Target, a type II toxin-antitoxin system VapC family toxin: MTIKGYLDANIFILAFERQGPVSDCARSVFDLVNERGAVAVISELLVAELLVHPIRKGDDRLAAVYSELLGSPTGFETRPIDRQVLVEAARQRAIRGKTKLPDAIHVATARLHACRAFVTADRKLEVAMDLESIDLGPHTVEAIRALA

Starting antibody Fv, numbered sequentially along its heavy (HC) and light (LC) chains: VH: DVQLQESGPSLVKPSQTLSLTCSVTGDSFTYGLYSWIRKFPGNRLEYMGYVNKDDDVAYNPSLKSRISITRDTSKNQYYLDLNSVTTEDTATYYCANPPMEYWGQGTLVTVSA VL: DIVLTQSPATLSVTPGNSVSLSCRASQSLSIWVHWYQQKSHESPRLLIKFILLPDSGIPSRFSGSGSGTDFTLSINSVETEDFGMYFCQQRVNGQYTFGGGTKLEIK

Predicted complex (target, then binder):
Amino acid sequence: MTIKGYLDANIFILAFERQGPVSDCARSVFDLVNERGAVAVISELLVAELLVHPIRKGDDRLAAVYSELLGSPTGFETRPIDRQVLVEAARQRAIRGKTKLPDAIHVATARLHACRAFVTADRKLEVAMDLESIDLGPHTVEAIRALA
Amino acid sequence: DVQLQESGPSLVKPSQTLSLTCSVTGDSFTYGLYSWIRKFPGNRLEYMGYVNKDDDVAYNPSLKSRISITRDTSKNQYYLDLNSVTTEDTATYYCANPPMEYWGQGTLVTVSA
Amino acid sequence: DIVLTQSPATLSVTPGNSVSLSCRASQSLSIWVHWYQQKSHESPRLLIKFILLPDSGIPSRFSGSGSGTDFTLSINSVETEDFGMYFCQQRVNGQYTFGGGTKLEIK
Repeated sequence: MTIKGYLDANIFILAFERQGPVSDCARSVFDLVNERGAVAVISELLVAELLVHPIRKGDDRLAAVYSELLGSPTGFETRPIDRQVLVEAARQRAIRGKTKLPDAIHVATARLHACRAFVTADRKLEVAMDLESIDLGPHTVEAIRALA
Repeated sequence: DVQLQESGPSLVKPSQTLSLTCSVTGDSFTYGLYSWIRKFPGNRLEYMGYVNKDDDVAYNPSLKSRISITRDTSKNQYYLDLNSVTTEDTATYYCANPPMEYWGQGTLVTVSA
Repeated sequence: DIVLTQSPATLSVTPGNSVSLSCRASQSLSIWVHWYQQKSHESPRLLIKFILLPDSGIPSRFSGSGSGTDFTLSINSVETEDFGMYFCQQRVNGQYTFGGGTKLEIK
């Protein structure tokens, strides 16, 4: 059974723009999506978050890869920021007053699209009670599979 | 640390079943696609198929009627059975886990009368 | 079925020059494109995964690019140890196929 896991911008940046053990863990999440062990849910907000660096650096190759990922290829499910998402994001911020708007949009998108897991490298990010927050690390893939 | 090693016969007669074993050390079948790939004498690579940790399989459609890939976690091994071989099945056979990028060294199997 | 067409079939190059190897797909491959190198008497070695990510230990002269149906492996300033076969590979919809390969040989 294939579950939906939510990915925020840090997972992409670590996978495609960084090196080291945490980045290797991020890449293993992409391997899991490639083998159809999970569906990756993401927000259109990532367009604004991911394209800044490659545009600034003139890195057309990375920009093209991010654009392909954001177009909902096999294994990815890109969701728009519609009114329903924005209303839920407002609720998240009302409940947790220190949650920044981008984070609230990510959490709202994950909740509204049946994600079981929220994969993050940001330990301080609070998610909704009905989402499993999974820290990026050597056991991340195993933890995602255990939710199936 | 992770090693994959192919074993089995180097010579098989036409119409028989080619049976190969991949022995895995340093990995316990928790993640990845435990695959068989072969290289023909003309340097063409063919992905044959895989088995995963849940015993799901996927096979190359050209081999679907002849191929079986299975595993035995108690022995930390997985297997290739290719039925009804012909001389066109002569190739170097590799076991591999492409997501983790572990490859065996390959074993040449010759199909000849 | 997805077909990967690699061109050229053989590429002769003088060390120090740069080359580009082409892989064209019969349908969109998203990011699920990898490049492998295979030298004589060796197992295939992953060079590039997910179009542009070099694997650990791969020299910086190797780079990947492309999107959709057109993908390129570039080797900047070819060295003599780069001689061998190069394959693109795709993994879309559970189908795992290799391209026909490009042989890189010294001119």

Every structure and effect on binding here is computed rather than measured, reflecting how a structure prediction model judges the interface.

## LC 30 and 93

LC S30 rests against target P73, and LC N93 hydrogen-bonds to target R36. What does LC S30→G/N93→D do?

Prediction: Affinity is expected to fall, so the starting design stays. Aspartate could in principle pair with arginine, but the variant has no reliable modelled placement to explain the loss.

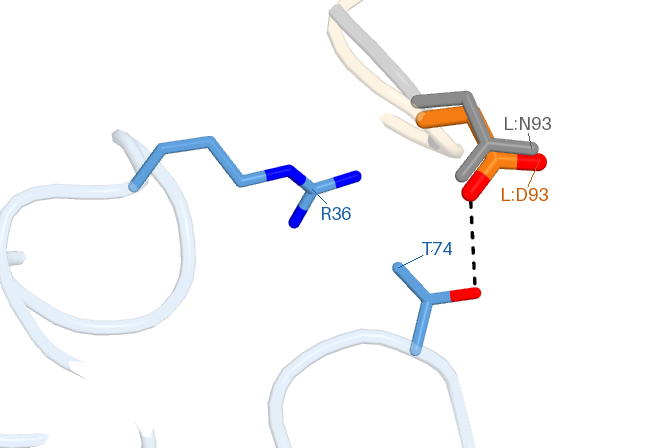
LC N93→D, old side chain gray and new orange, with target R36 and T74 in blue. Only one of the repeated predictions is pictured each time, with dashes for its possible hydrogen bonds; the text goes by what most predictions agree on, which may be fewer bonds.

## HC 31 and LC 92

HC Y31 contacts target E35 and V141 and hydrogen-bonds to the target L32 backbone, while LC V92 grazes target R36 and T74. How does HC Y31→S/LC V92→T fare?

Prediction: Modelled binding is much weaker than at the start, and the docking is uncertain. Losing the large tyrosine ring is the likelier cause, though neither mutation is tested alone.

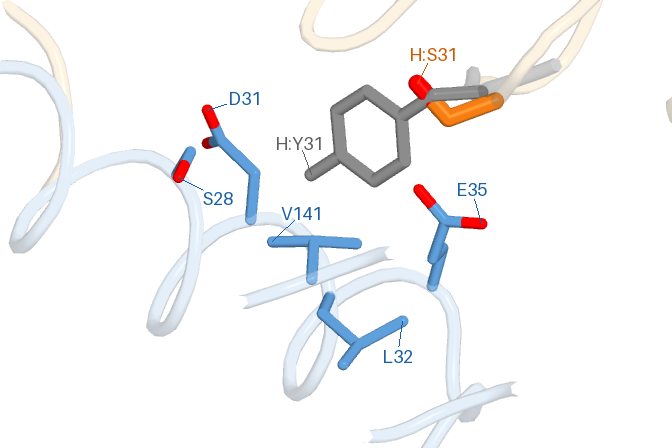
HC Y31→S overlaid on the earlier pose, with target L32, E35 and V141.

## HC 54 and LC 53

HC D54 only brushes target R145, and LC L53 lies against target F16 and R27. What follows from HC D54→T/LC L53→F?

Prediction: The pair is predicted to weaken binding and is dropped. No dependable structure emerges, but phenylalanine may crowd its site, or removing a negative charge near target R145 may cost attraction.

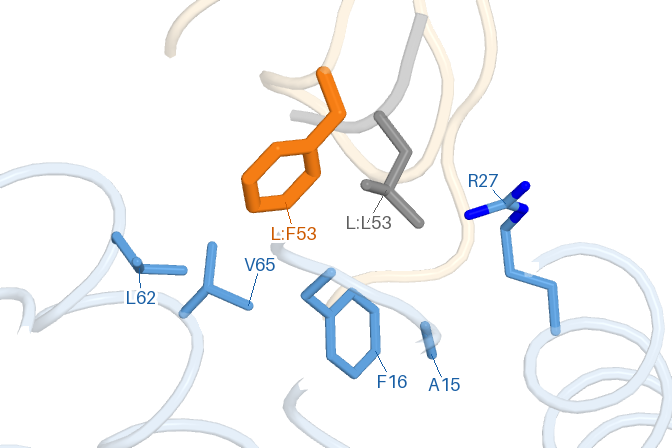
LC L53→F with target F16 and R27.

## HC 53 and LC 30

HC K53 touches target R145, bringing two positive charges together, and LC S30 meets target P73. What about HC K53→Y/LC S30→L?

Prediction: Computed affinity is lower than the starting design's. The variant cannot be placed with confidence, and the earlier contacts do not explain the loss, since removing a repulsion would ordinarily help.

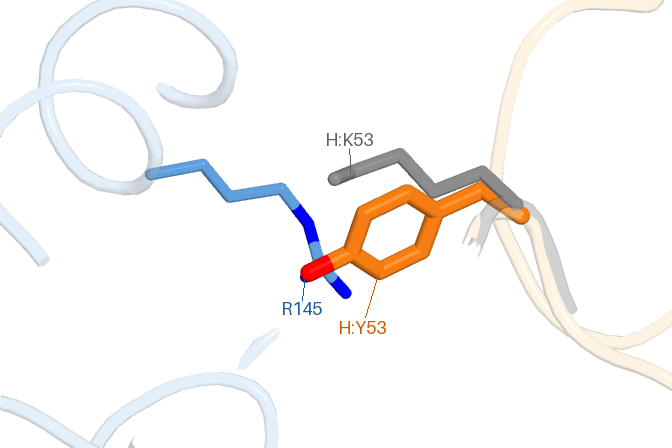
HC K53→Y overlaid on the earlier pose, with target R145.

## LC 54 and 55

LC P54 and D55, in the CDR-L2 loop, make no consistent target contact. What is the effect of LC P54→L/D55→M?

Prediction: The pair is predicted to strengthen binding greatly, making this the best design so far. LC L54 just reaches target R27, LC M55 has no stable partner, and LC S28 loses its hydrogen bond to target E68. These contacts do not explain the gain. Replacing a rigid proline and a charged aspartate may let the loop settle more favorably.

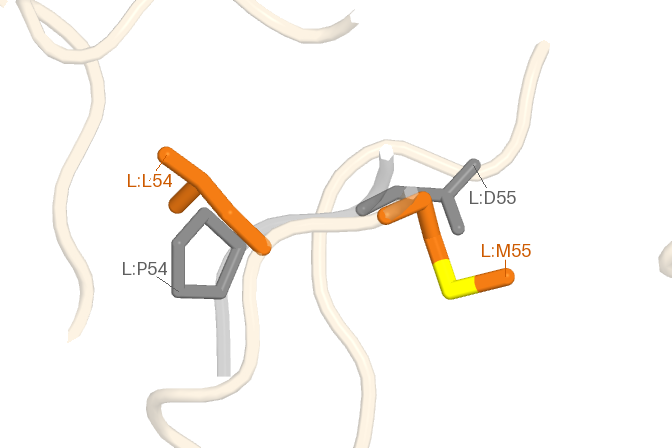
The mutations LC P54→L/D55→M in close-up.

## LC 30 and 50

LC S30 now contacts target E68 and P73, while LC F50 sits against target F16, F30 and D31. How does LC S30→L/F50→T compare?

Prediction: Expected affinity drops far below that of the best design so far. The modelled arrangement is unreliable, but threonine probably cannot cover the aromatic patch. LC S30→L, present in an earlier loss, may also contribute.

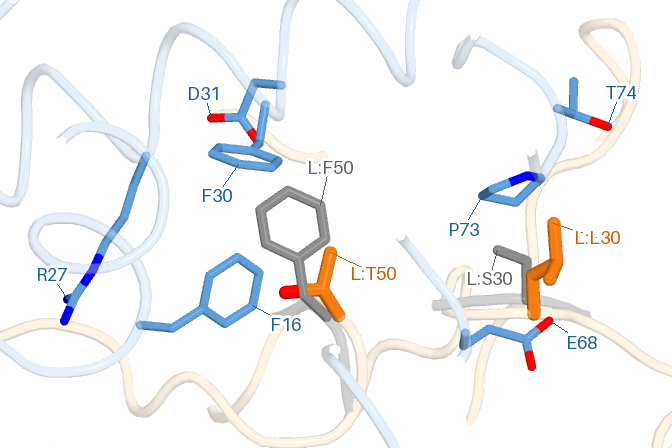
LC S30→L/F50→T overlaid on the earlier pose, with target F16, F30, E68 and P73.

## HC 98 and LC 31

HC P98, in CDR-H3, has no lasting target contact, and LC I31 leans on target E68 and L69. What happens with HC P98→D/LC I31→L?

Prediction: Computed binding weakens sharply, and the variant is discarded. With no trustworthy pose, either mutation could be responsible: proline may shape its loop, and leucine's different branching may fit poorly.

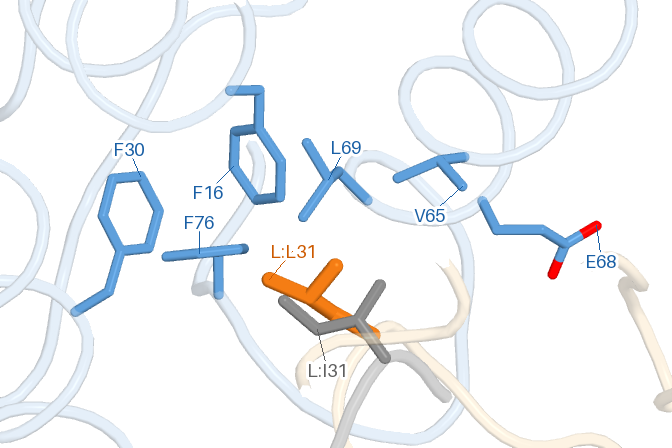
LC I31→L with target F16, E68 and L69.

## LC 32 and 91

LC W32 contacts target V33, N34 and F76 and hydrogen-bonds to the target T74 backbone. LC R91 bonds to the backbone of target N34 and E35. What does LC W32→Y/R91→Q change?

Prediction: Modelled affinity is lower, so neither is kept. Both new residues contact only target N34, and contacts gained elsewhere do not compensate. The smaller side chains probably cover too little surface.

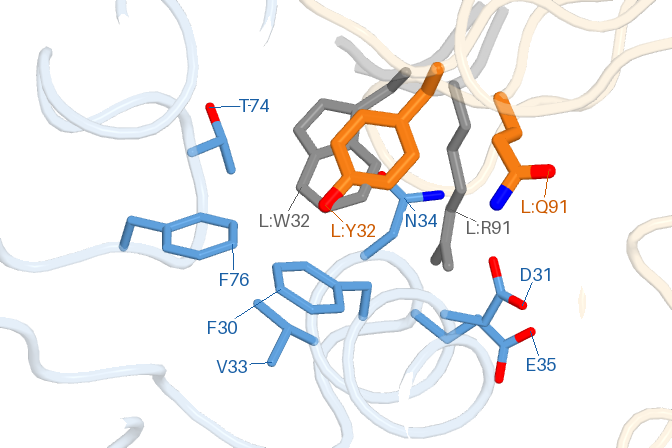
LC W32→Y/R91→Q with target V33, N34, E35 and F76.

## LC 54 and 96

LC L54 lightly touches target R27, as LC Y96 does target E35. Where does LC L54→F/Y96→T lead?

Prediction: Computed affinity is about the same, and the best design so far stands. LC F54 skims target Q19 and R27, LC T96 has no regular contact, and LC N93 gains a backbone hydrogen bond to target R36. Both mutated side chains seem peripheral in this design.

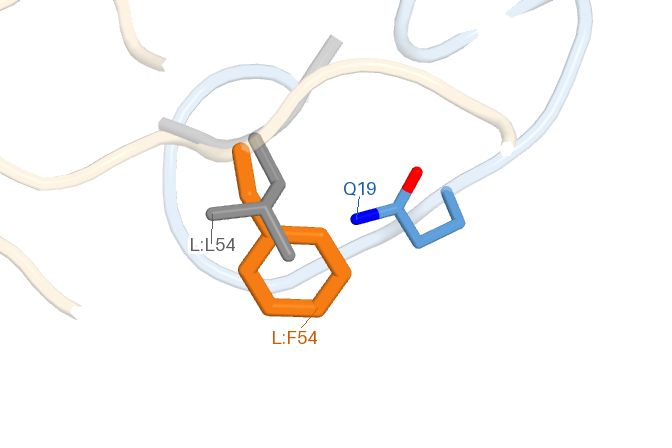
LC L54→F with target Q19.

## LC 31 and 54

LC I31 nestles against target E68 and L69, and LC L54 brushes target R27. What comes of introducing charges with LC I31→R/L54→E?

Prediction: The mutations are predicted to weaken binding severely and are set aside. No convincing complex is modelled. Arginine may suit the hydrophobic surface around target L69 poorly, though the new glutamate could also be responsible.

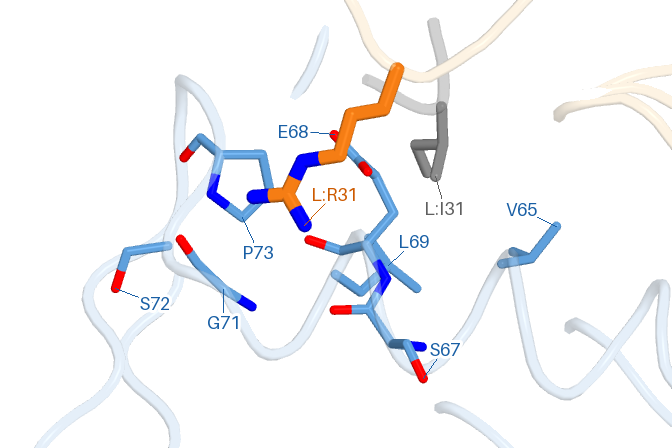
LC I31→R overlaid on the earlier pose, with target V65, E68 and L69.

## HC 32 and LC 53

HC G32, in CDR-H1, has no persistent target contact, while LC L53 touches target F16 and R27. How does HC G32→R/LC L53→A perform?

Prediction: Modelled affinity is much higher, and this becomes the best design so far. LC A53 retains only target F16, and HC R32 has no stable partner. Nearby, HC F29, T30 and Y31 gain contacts with target P138, S28 and E35 respectively, while LC W32 and F50 lose some of theirs. A reshaped CDR-H1 or reduced bulk at LC 53 may let the antibody seat differently, but the two effects cannot be separated.

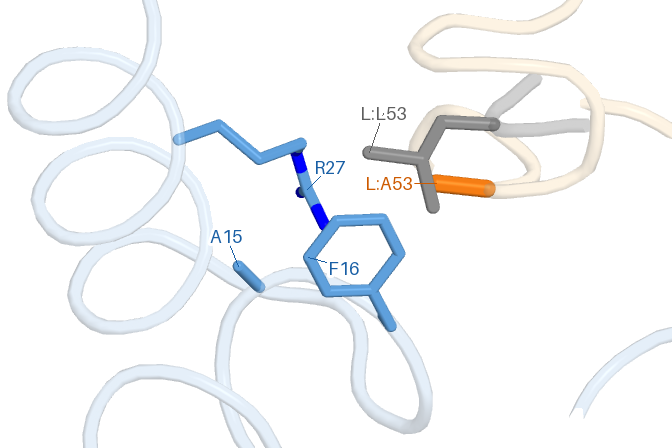
LC L53→A with target A15, F16 and R27.

## LC 50 and 96

LC F50 now covers target F16, R27 and F30, and LC Y96 hydrogen-bonds to target E35. What results from LC F50→Y/Y96→R?

Prediction: Binding is expected to weaken, so the pair is not adopted. LC Y50 keeps the packing and adds hydrogen bonds to target R27 and D31, and LC R96 forms a salt bridge with target E35, but HC T30 loses target S28. The new polar contacts may not repay the cost of shedding water.

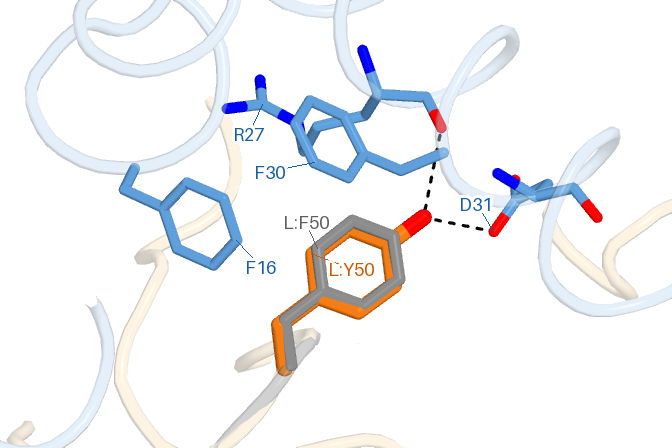
LC F50→Y with target F16, R27, F30 and D31.

## LC 56 and 91

LC S56 hydrogen-bonds to the target G20 backbone, and the LC R91 backbone bonds to target N34. What does LC S56→R/R91→K bring?

Prediction: Expected affinity is essentially unchanged, and neither mutation is carried forward. LC R56 and K91 form salt bridges with target D24 and E35 respectively, while HC P99 loses target D31. Competition from water may leave these charge pairs little net benefit.

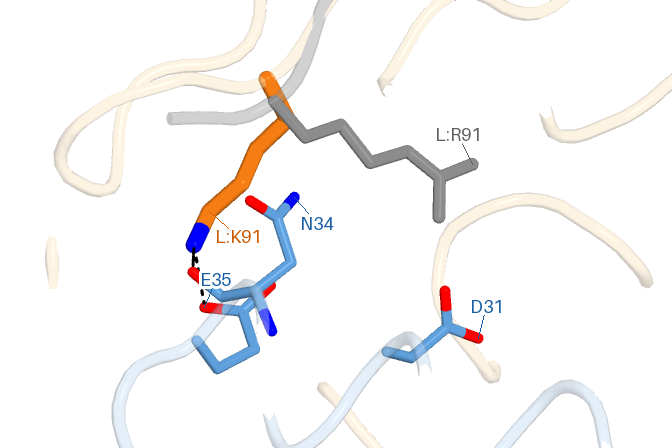
LC R91→K with target D31, N34 and E35.

## LC 50 and 56

With LC F50 against target F16, R27 and F30, and LC S56 bonded to target G20, how does LC F50→L/S56→M do?

Prediction: Computed affinity falls below that of the best design so far. LC L50 keeps both target phenylalanines but loses target R27, and LC M56 trades the hydrogen bond for packing against target Q19 and G20. Either the lost ring or the lost bond could explain the decline.

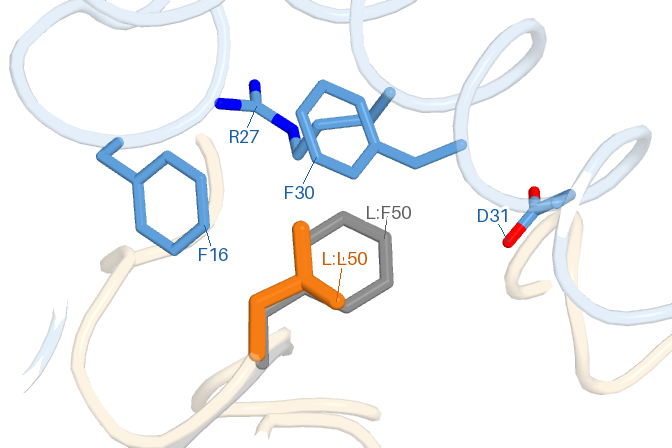
LC F50→L with target F16, R27 and F30.

## What the target favors

The best design overall carries HC G32→R and LC L53→A/P54→L/D55→M, with far higher predicted affinity than the start and a confidently modelled interface: VH: DVQLQESGPSLVKPSQTLSLTCSVTGDSFTYRLYSWIRKFPGNRLEYMGYVNKDDDVAYNPSLKSRISITRDTSKNQYYLDLNSVTTEDTATYYCANPPMEYWGQGTLVTVSA VL: DIVLTQSPATLSVTPGNSVSLSCRASQSLSIWVHWYQQKSHESPRLLIKFILALMSGIPSRFSGSGSGTDFTLSINSVETEDFGMYFCQQRVNGQYTFGGGTKLEIK

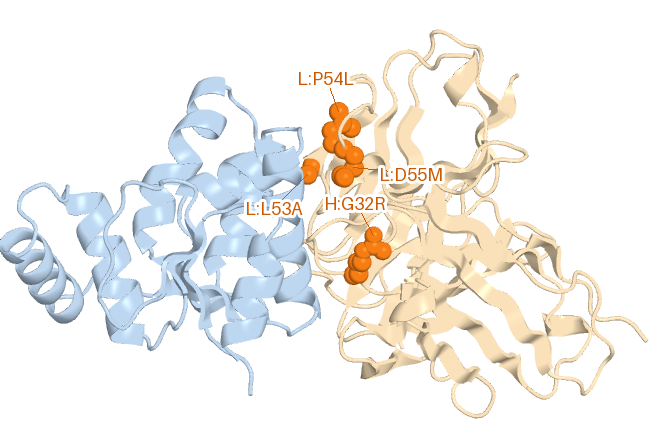
The final complex, target pale blue and binder pale orange, with side chains changed from the start as orange spheres.

The predictions favor a hydrophobic light-chain core: phenylalanine at LC 50, isoleucine at LC 31 and tryptophan at LC 32, together covering target F16, F30, L69 and F76. LC I51 and L52 extend this to target V65, while the HC Y31 ring lies against target E35, V141 and R145. Salt bridges join LC K49, HC K53 and HC D54 to target D31, E142 and R145 respectively.

Both large predicted gains come from changes beside these contacts, in CDR-L2 and CDR-H1, leaving a small residue at LC 53, nonpolar ones at LC 54 and 55, and arginine at HC 32. Because mutations come in pairs, single-position preferences remain inferences. The predictions argue against shrinking the aromatic side chains, putting polar groups in the core, or counting on extra salt bridges to strengthen binding.